An arginine on a loop of a ketosteroid isomerase-like protein from Actinomycetes presents this antibody Fv with both a positive charge and a long flank to lie against. Nearby, a helix and a strand mix charged and nonpolar side chains. Every structure and binding outcome here comes from computation rather than experiment.

Target: MTTSHDDPTQVVKALVAAFNGDDLAAIEGLYEPDSVLIPRAGMEPVSGPDRMAGFARLRELGLPMKAEVRHSYIVDGIALLVVDWSIQGTAPDGREMNLSGTGTDVFRRGADGTWRYLIDNPDGGA

Starting Fv: VH: EVQLVESGGGLVQPGGSLRLSCAASGFTLRYFDIHWVRQAPGKGLEWVASIDPYNGKTSYADSVKGRFTISADTSKNTAYLQMNSLRAEDTAVYYCARAILYKIDYWGQGTLVTVSS VL: DIQMTQSPSSLSASVGDRVTITCRASQSIGNYLAWYQQKPGKAPKLLIYSASNLQSGVPSRFSGSRSGTDFTLTISSLQPEDFATYYCQQDYGLPFTFGQGTKVEIK

Modelled complex:
């Protein structure tokens, strides 16, 4: 059994759990301080507060996130994960929503052995 | 139920002004992008302007830049398109549309703007 | 600006026919492409998003596919309610741009 800090796949699971648990502070802790998120392929990266505002907007949909790691490639302290994700279901107003994508996410292992997002690229497979 | 209702269209002389409204219901405007898209009679669709009410960022098509201003009043759950210095080529049905992550999922019914002498 | 070249501009078909409409982007846009249906006097209705994903409530006879910068909307068996004008749209970036439309008419 591995903890979320020993395996970058567990960081993805922790993100999903924190998002579904409405714990945005926990989400922030999964990212390196110098990390970036690429909101759409080819767009300028965002960081810090803009990343967290993005999660807050998605949370307002009131729908659960799912993610499945398709591939995991680890070389030393760098990992590249291919992740299929979705935010889908029936919203409280009866509307059906289906947002989905394939991410190509990069993680870095810190000196403490903890993996965190370095480049969060949710539409990297577009 | 998600609805977008446009109003404020009509007949106006060249050089005149109109203000279009897009009243949103069934969702909170602040959390969605709003776009205006127009369709001239017998023609295709042309994007006009957008606003992100969360941070106030706006964008405009080159054909309207400097003449049109998009805005949002989140307290009224309504977006607006102020159209100044109107020209004959601005004659169109104007739709407002809701988007998240750039994906447009709902359109209003449209309001007709006719610019004619 | 990204140009969307849609073809054909019109076609005639019978109920039950397989219909294919194509759209080409002037540059790579990934899967950031939507297909809309528009009936006379009505607003456009989203059919396909992200090149191949069927919007909720849209019949499964509609499908979308991508090969590079070429995108295809397919109606596997045309129904009477499918006679309309169809538009592709890139949502890769602003300004959003649309194909010129394909009018599907009764033969």
């Amino acid at each position: 059994m591995t903890t979320s800090h020993d395996d970058p796949t567990q960081v993805v699971k922790a993100l999903v759990a924190a998002f579904n648990g409405d714990d945005l502070a926990a989400i922030e802790g999964l990212y390196e301080p110098d990390s970036v998120l690429i909101p759409r392929a080819g767009m300028e990266p965002v960081s810090g507060p803009d990343r967290m505002a993005g999660f807050a907007r998605l949370r307002e949909l009131g729908l659960p996130m799912k993610a499945e790691v398709r591939h995991s490639y680890i070389v030393d302290g760098i990992a590249l994960l291919v992740v299929d994700w979705s935010i889908q279901g029936t919203a409280p107003d009866g509307r059906e929503m289906n947002l989905s994508g394939t991410g190509t996410d990069v993680f870095r292992r810190g000196a403490d052995g903890t993996w965190r997002y370095l480049i969060d690229n949710p539409d990297g497979g577009a | 139920e998600v609805q977008l209702v446009e109003s404020g269209g009509g007949l106006v002389q060249p050089g005149g002004s109109l203000r279009l409204s897009c009243a949103a219901s069934g969702f909170t405007l602040r959390y969605f992008d709003i776009h205006w898209v127009r369709q001239a009679p017998g023609k295709g669709l042309e994007w006009v302007a957008s606003i992100d009410p969360y941070n106030g960022k706006t964008s405009y098509a080159d054909s309207v830049k400097g003449r049109f201003t998009i805005s949002a009043d989140t307290s009224k759950n309504t977006a607006y398109l102020q159209m100044n210095s109107l020209r004959a080529e601005d004659t169109a049905v104007y739709y407002c549309a809701r988007a998240i992550l750039y994906k447009i999922d709902y359109w209003g019914q449209g309001t007709l703007v006719t610019v004619s002498s | 600006d990204i140009q969307m070249t849609q073809s054909p501009s019109s076609l005639s078909a019978s109920v039950g026919d397989r219909v294919t409409i194509t759209c080409r982007a002037s540059q790579s846009i990934g899967n950031y492409l939507a297909w809309y249906q528009q009936k006379p006097g009505k607003a456009p209705k989203l059919l396909i998003y992200s090149a191949s994903n069927l919007q909720s409530g849209v019949p499964s006879r509609f499908s979308g596919s991508r090969s590079g910068t070429d995108f295809t909307l397919t109606i596997s068996s045309l129904q009477p309610e499918d006679f309309a004008t169809y538009y592709c749209q890139q949502d890769y970036g602003l300004p959003f741009t649309f194909g010129q439309g394909t009018k599907v008419e009764i033969k």

Numbering is sequential along each chain. Antibody residues carry VH or VL, and unmarked residues belong to the target. The starting Fv is the current lead until a candidate improves on it.

The first candidate changes VH Lys103 to Phe in CDR-H3, where the lysine lies near the like charge of Arg40. Following this substitution, predicted binding is enhanced. The phenylalanine rests against Leu99, and relief of repulsion together with this nonpolar contact probably outweighs two hydrogen bonds lost elsewhere. The substitution is kept.

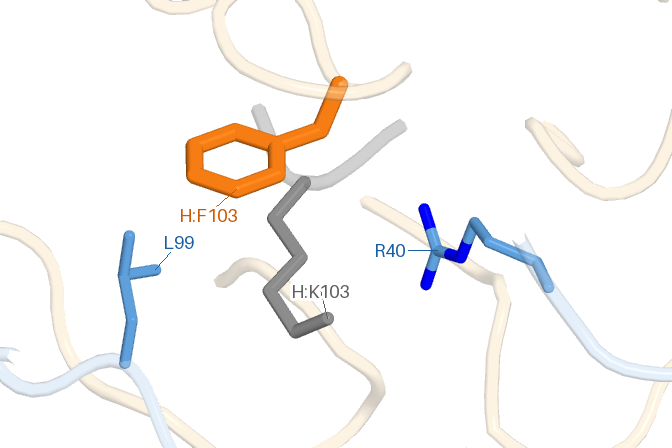
VH Lys103 to Phe is shown with Arg40 and Leu99, the old side chain in gray, the new in orange and target residues in blue. Only one of the repeated predictions is pictured each time, with dashes for its possible hydrogen bonds; the description keeps to bonds found in a majority of the models.

Next come VH Asn55 to Asp in CDR-H2 and VL Asn31 to Asp in CDR-L1. The former asparagine hydrogen-bonds to Asp50, while the latter has no lasting contact. For this pair, predicted binding is much lower. No reliable complex emerges, and both are dropped. A carboxylate facing Asp50 may be repelled, although neither substitution is tested alone.

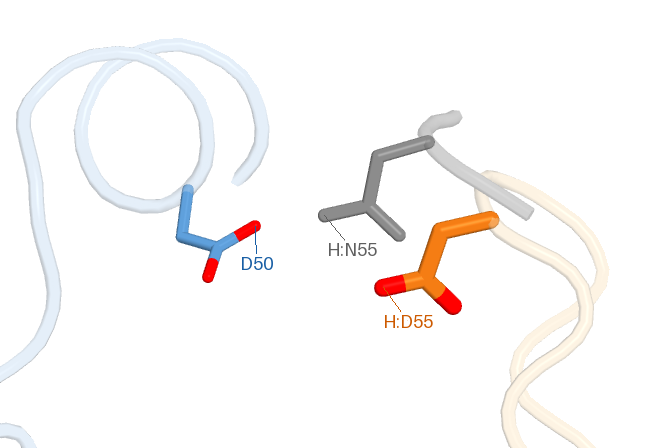
VH Asn55 to Asp is shown with Asp50.

Another candidate combines VH Phe32 to Tyr, at a CDR-H1 position touching Glu60, with VL Gly30 to Tyr, at a CDR-L1 position with no regular partner. With these substitutions, affinity will probably increase. VH Tyr32 only grazes Leu61, but VL Tyr30 covers Ala41, Gly42 and Ala126, small residues that leave room for a ring. That added surface is a plausible source of the gain, and both tyrosines are carried forward.

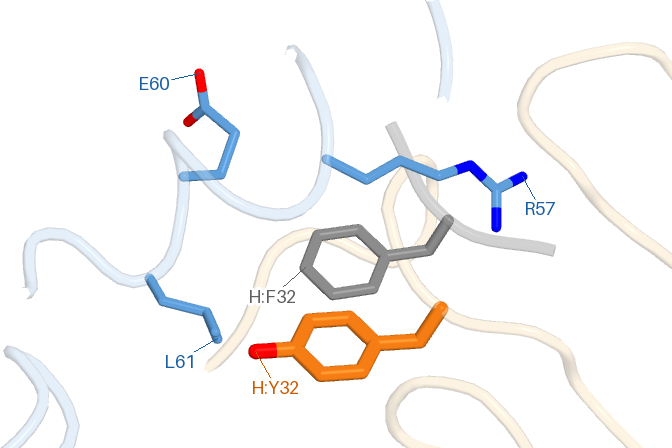
VH Phe32 to Tyr is shown with Arg57, Glu60 and Leu61.

VH Tyr31 to Asn is then paired with VL Tyr32 to Met. VH Tyr31 lies against Arg57 and Glu60 on the helix; VL Tyr32 lies against Arg40 and Ala41 and hydrogen-bonds to Asp123 and the Ala41 backbone. Following these substitutions, modelled binding is sharply reduced. The asparagine keeps its neighbors and adds a hydrogen bond to Glu60, whereas the methionine retains only Arg40. The missing VL ring and hydroxyl are the likelier cause, and the pair is discarded.

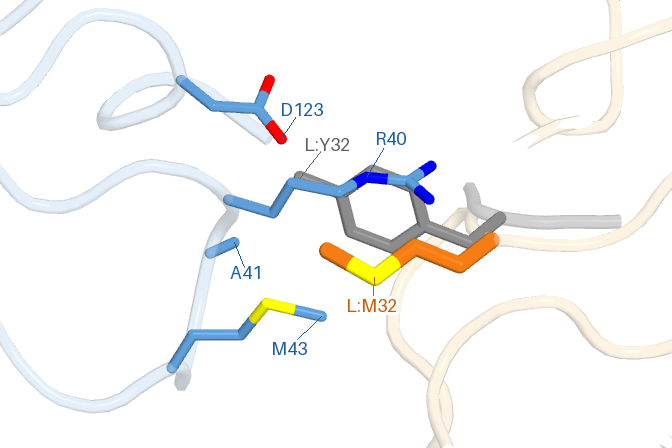
VL Tyr32 to Met is shown with Arg40, Ala41, Met43 and Asp123.

VL Tyr32 to Met, at that same loop contact, is also tried with VH Tyr32 to Met, where the ring just reaches Leu61. For this combination, computed binding is far lower, and the current lead stands. The model finds no dependable arrangement. The shared substitution suggests again that methionine cannot replace the hydrogen bonds of VL Tyr32.

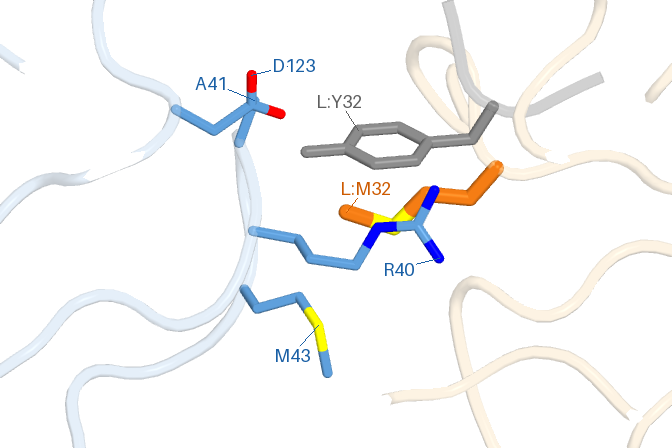
VL Tyr32 to Met is shown with Arg40, Ala41, Met43 and Asp123.

Within CDR-H1, a candidate changes VH Arg30 to Tyr and VH Tyr31 to Val. The arginine has no settled contact, and the tyrosine meets Arg57 and Glu60. With this pair, affinity will probably stay about level. Both new residues touch Glu60 and hydrogen-bond to Arg57 through their backbones, so the new ring may compensate for the old one. Neither is adopted.

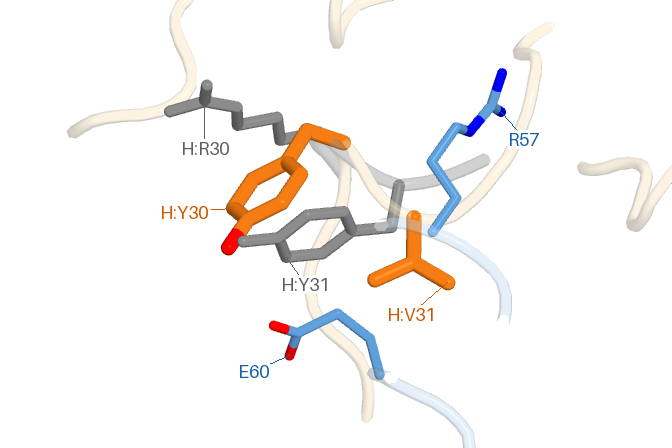
VH Arg30 to Tyr and VH Tyr31 to Val are shown with Arg57 and Glu60.

VH Asn55's neighbor in CDR-H2 changes next, VH Asp52 to Asn, alongside VL Tyr92 to Ser in CDR-L3. The aspartate forms a salt bridge with Arg57; the tyrosine touches Met43 and hydrogen-bonds to Arg40 and Ala41. Following these substitutions, predicted binding is enhanced. The asparagine hydrogen-bonds to Arg57, and the serine merely brushes Arg40. Elsewhere, VL Asp91 gains a salt bridge with Arg40, VH Tyr102 reaches Met43, and the VH Tyr31 backbone bonds to Arg57. The benefit may lie in this resettling of neighbors. Both substitutions join the current lead.

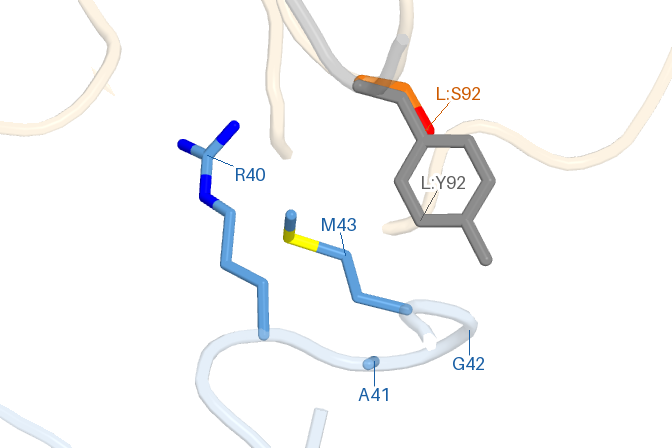
VL Tyr92 to Ser is shown with Arg40, Ala41, Gly42 and Met43.

A single substitution, VH Tyr54 to Trp, enlarges a CDR-H2 ring that rests on Ala53 and Arg57. For this candidate, predicted binding is essentially steady. The tryptophan touches Ala53 and Ala56, apparently trading one helix contact for another, and tyrosine stays.

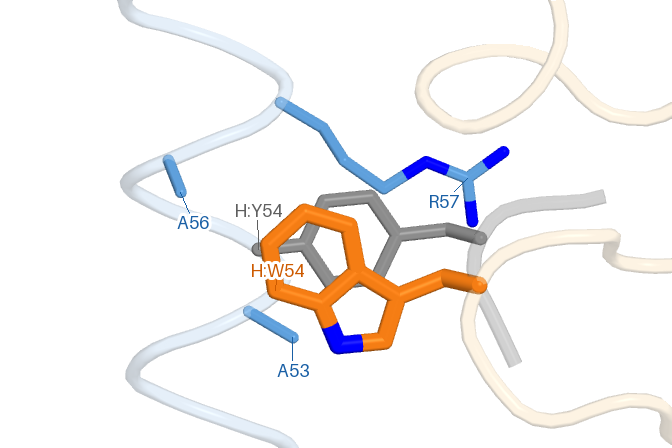
VH Tyr54 to Trp is shown with Ala53, Ala56 and Arg57.

VH Tyr31 to Asn returns with VH Asn52 to Asp. Both existing residues hydrogen-bond to Arg57, and the tyrosine also lies along Arg57 and Glu60. With these substitutions, affinity will probably decrease. The salt bridge is restored and VH Asn31 hydrogen-bonds to Glu60, but the packing at that position goes, and VH Tyr54 leaves Arg57. Polar bonds seem a poor exchange for nonpolar cover here, and the pair is set aside.

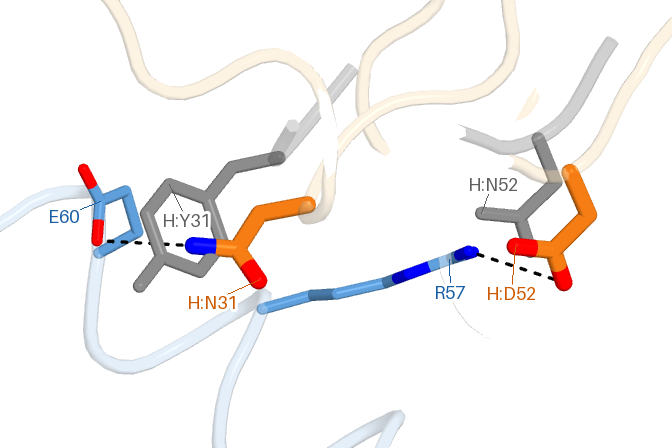
VH Tyr31 to Asn and VH Asn52 to Asp are shown with Arg57 and Glu60.

Opposite the strand, VH Tyr106 to His in CDR-H3 accompanies VL Tyr49 to Ser in the framework. The first tyrosine leans on Arg95, and the second hydrogen-bonds to the Asn98 backbone. Following this pair, modelled binding is reduced. Neither replacement holds a contact, and serine is presumably too short to reach the strand. Both are rejected.

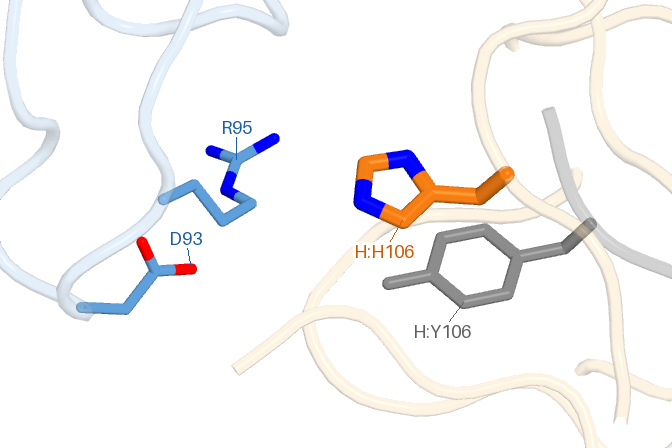
VH Tyr106 to His is shown with Asp93 and Arg95.

VH Tyr106 to Asp alters the same neighbor of Arg95, together with VL Ser56 to Leu, at a CDR-L2 position touching Glu96. For these substitutions, computed binding is little changed, and the current lead remains. Leucine preserves the Glu96 contact, while aspartate finds no partner. The VH Tyr106 ring thus looks dispensable, which points toward VL Tyr49 as the costlier loss in the preceding candidate.

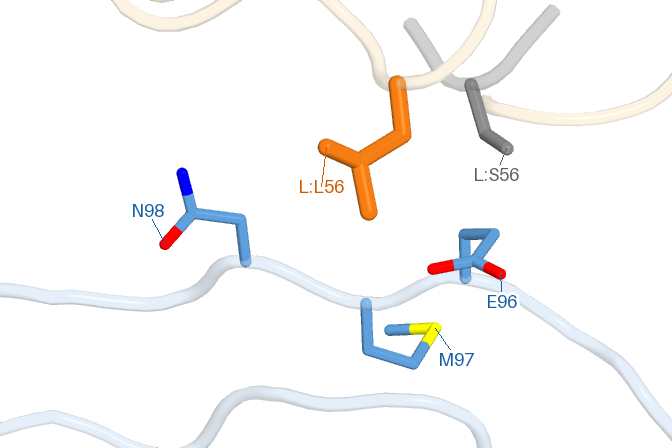
VL Ser56 to Leu is shown with Glu96, Met97 and Asn98.

Another candidate makes VL Tyr30 to Gln and VL Asp91 to Leu. The tyrosine covers Ala41 and Ala126, and the CDR-L3 aspartate holds Arg40 by a salt bridge and a backbone hydrogen bond. With both substitutions, affinity will probably fall steeply. No trustworthy pose is obtained, perhaps because Arg40 loses its countercharge as the adjoining surface loses its ring. Neither is kept.

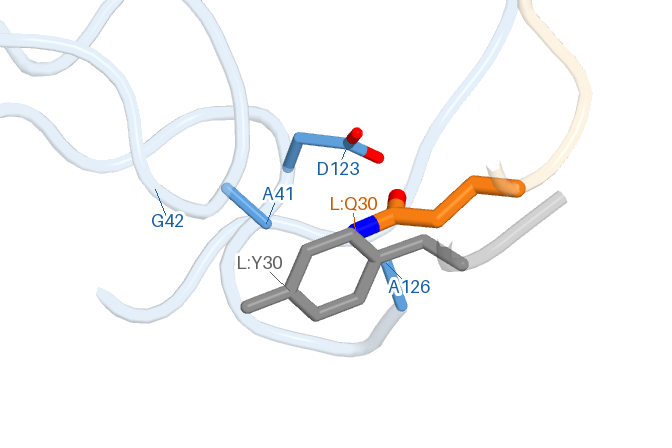
VL Tyr30 to Gln is shown with Ala41, Gly42, Asp123 and Ala126.

VH Asn52 to Leu, on its own, replaces a hydrogen-bond partner of Arg57. Following this substitution, predicted binding is largely unaltered. Leucine lies against the arginine, while VH Tyr54 loses that contact and VH Tyr31 reaches Ala56. The position seems to accept either polar or nonpolar contact, and asparagine stays.

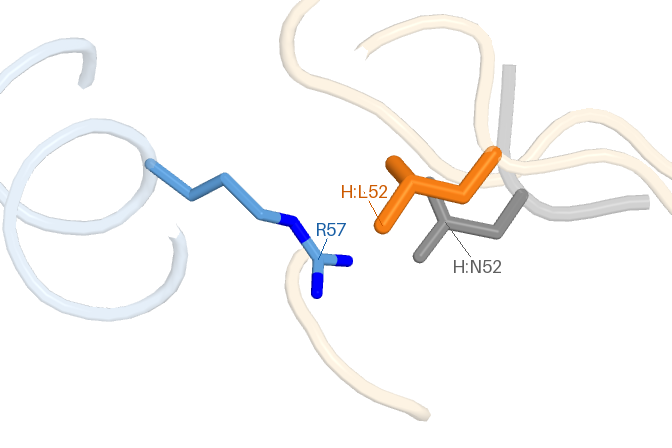
VH Asn52 to Leu is shown with Arg57.

VH Ile100 to Leu in CDR-H3 comes with VL Tyr32 to Gly. The isoleucine touches Leu61 and Met97, and the tyrosine spans Arg40, Ala41 and Asp123. For this pair, modelled binding is lower. Leucine keeps both partners, but glycine scarcely meets Arg40 and forfeits the tyrosine's hydrogen bonds, the more probable cause. Several VH contacts also loosen, and the candidate is dropped.

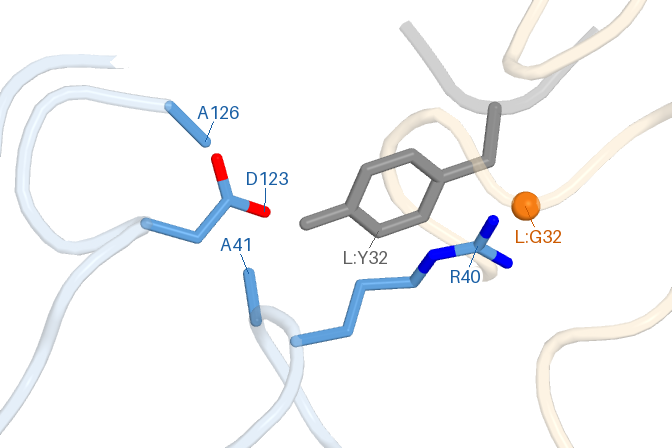
VL Tyr32 to Gly is shown with Arg40, Ala41, Asp123 and Ala126.

In CDR-H3, VH Arg98 to Gln is combined with VH Tyr106 to Glu. The arginine skims Asp93, and the tyrosine rests on Arg95. With these substitutions, affinity will probably increase. Glutamine hydrogen-bonds to Arg95, which the glutamate touches only lightly. Removing a positive charge and adding a negative one likely suits this arginine, though the contributions cannot be separated. Both are retained.

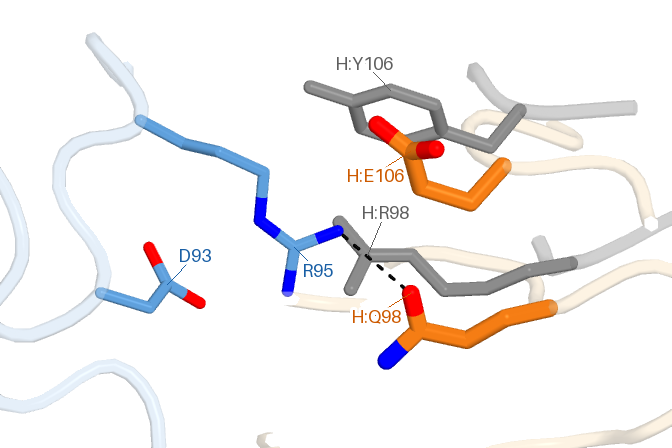
VH Arg98 to Gln and VH Tyr106 to Glu are shown with Asp93 and Arg95.

This candidate is the best overall, with a confidently modelled interface and predicted binding far above the start. It carries VH Tyr32, Asn52, Gln98, Phe103 and Glu106, with VL Tyr30 and Ser92.

Final Fv: VH: EVQLVESGGGLVQPGGSLRLSCAASGFTLRYYDIHWVRQAPGKGLEWVASINPYNGKTSYADSVKGRFTISADTSKNTAYLQMNSLRAEDTAVYYCAQAILYFIDEWGQGTLVTVSS VL: DIQMTQSPSSLSASVGDRVTITCRASQSIYNYLAWYQQKPGKAPKLLIYSASNLQSGVPSRFSGSRSGTDFTLTISSLQPEDFATYYCQQDSGLPFTFGQGTKVEIK

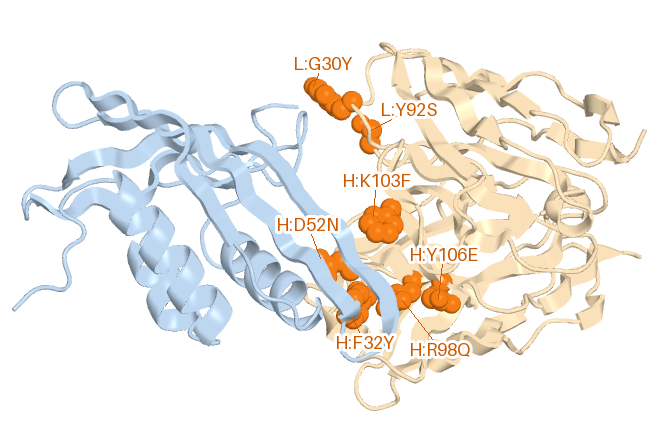
The final complex is shown with the target in pale blue, the Fv in pale orange and side chains that differ from the start as orange spheres.

At the Arg40 loop, the predictions favor a carboxylate at VL 91, a ring at VL 30 over the small residues, and tyrosine at VL 32, whose hydroxyl can bridge Ala41 and Asp123. Along the helix they favor nonpolar cover from VH 31 and 54 and a neutral residue at VH 52, with VH Asp33 supplying the countercharge to Arg57. Nonpolar CDR-H3 side chains meet Met43, Leu58, Met97 and Leu99. At the strand, they favor VL Tyr49 against the Asn98 backbone and polar or acidic partners for Arg95, here VH Gln98 and Asp105. They weigh against positive charge beside Arg40 or Arg95, against giving up VL Tyr32 and, more tentatively, against an acid facing Asp50.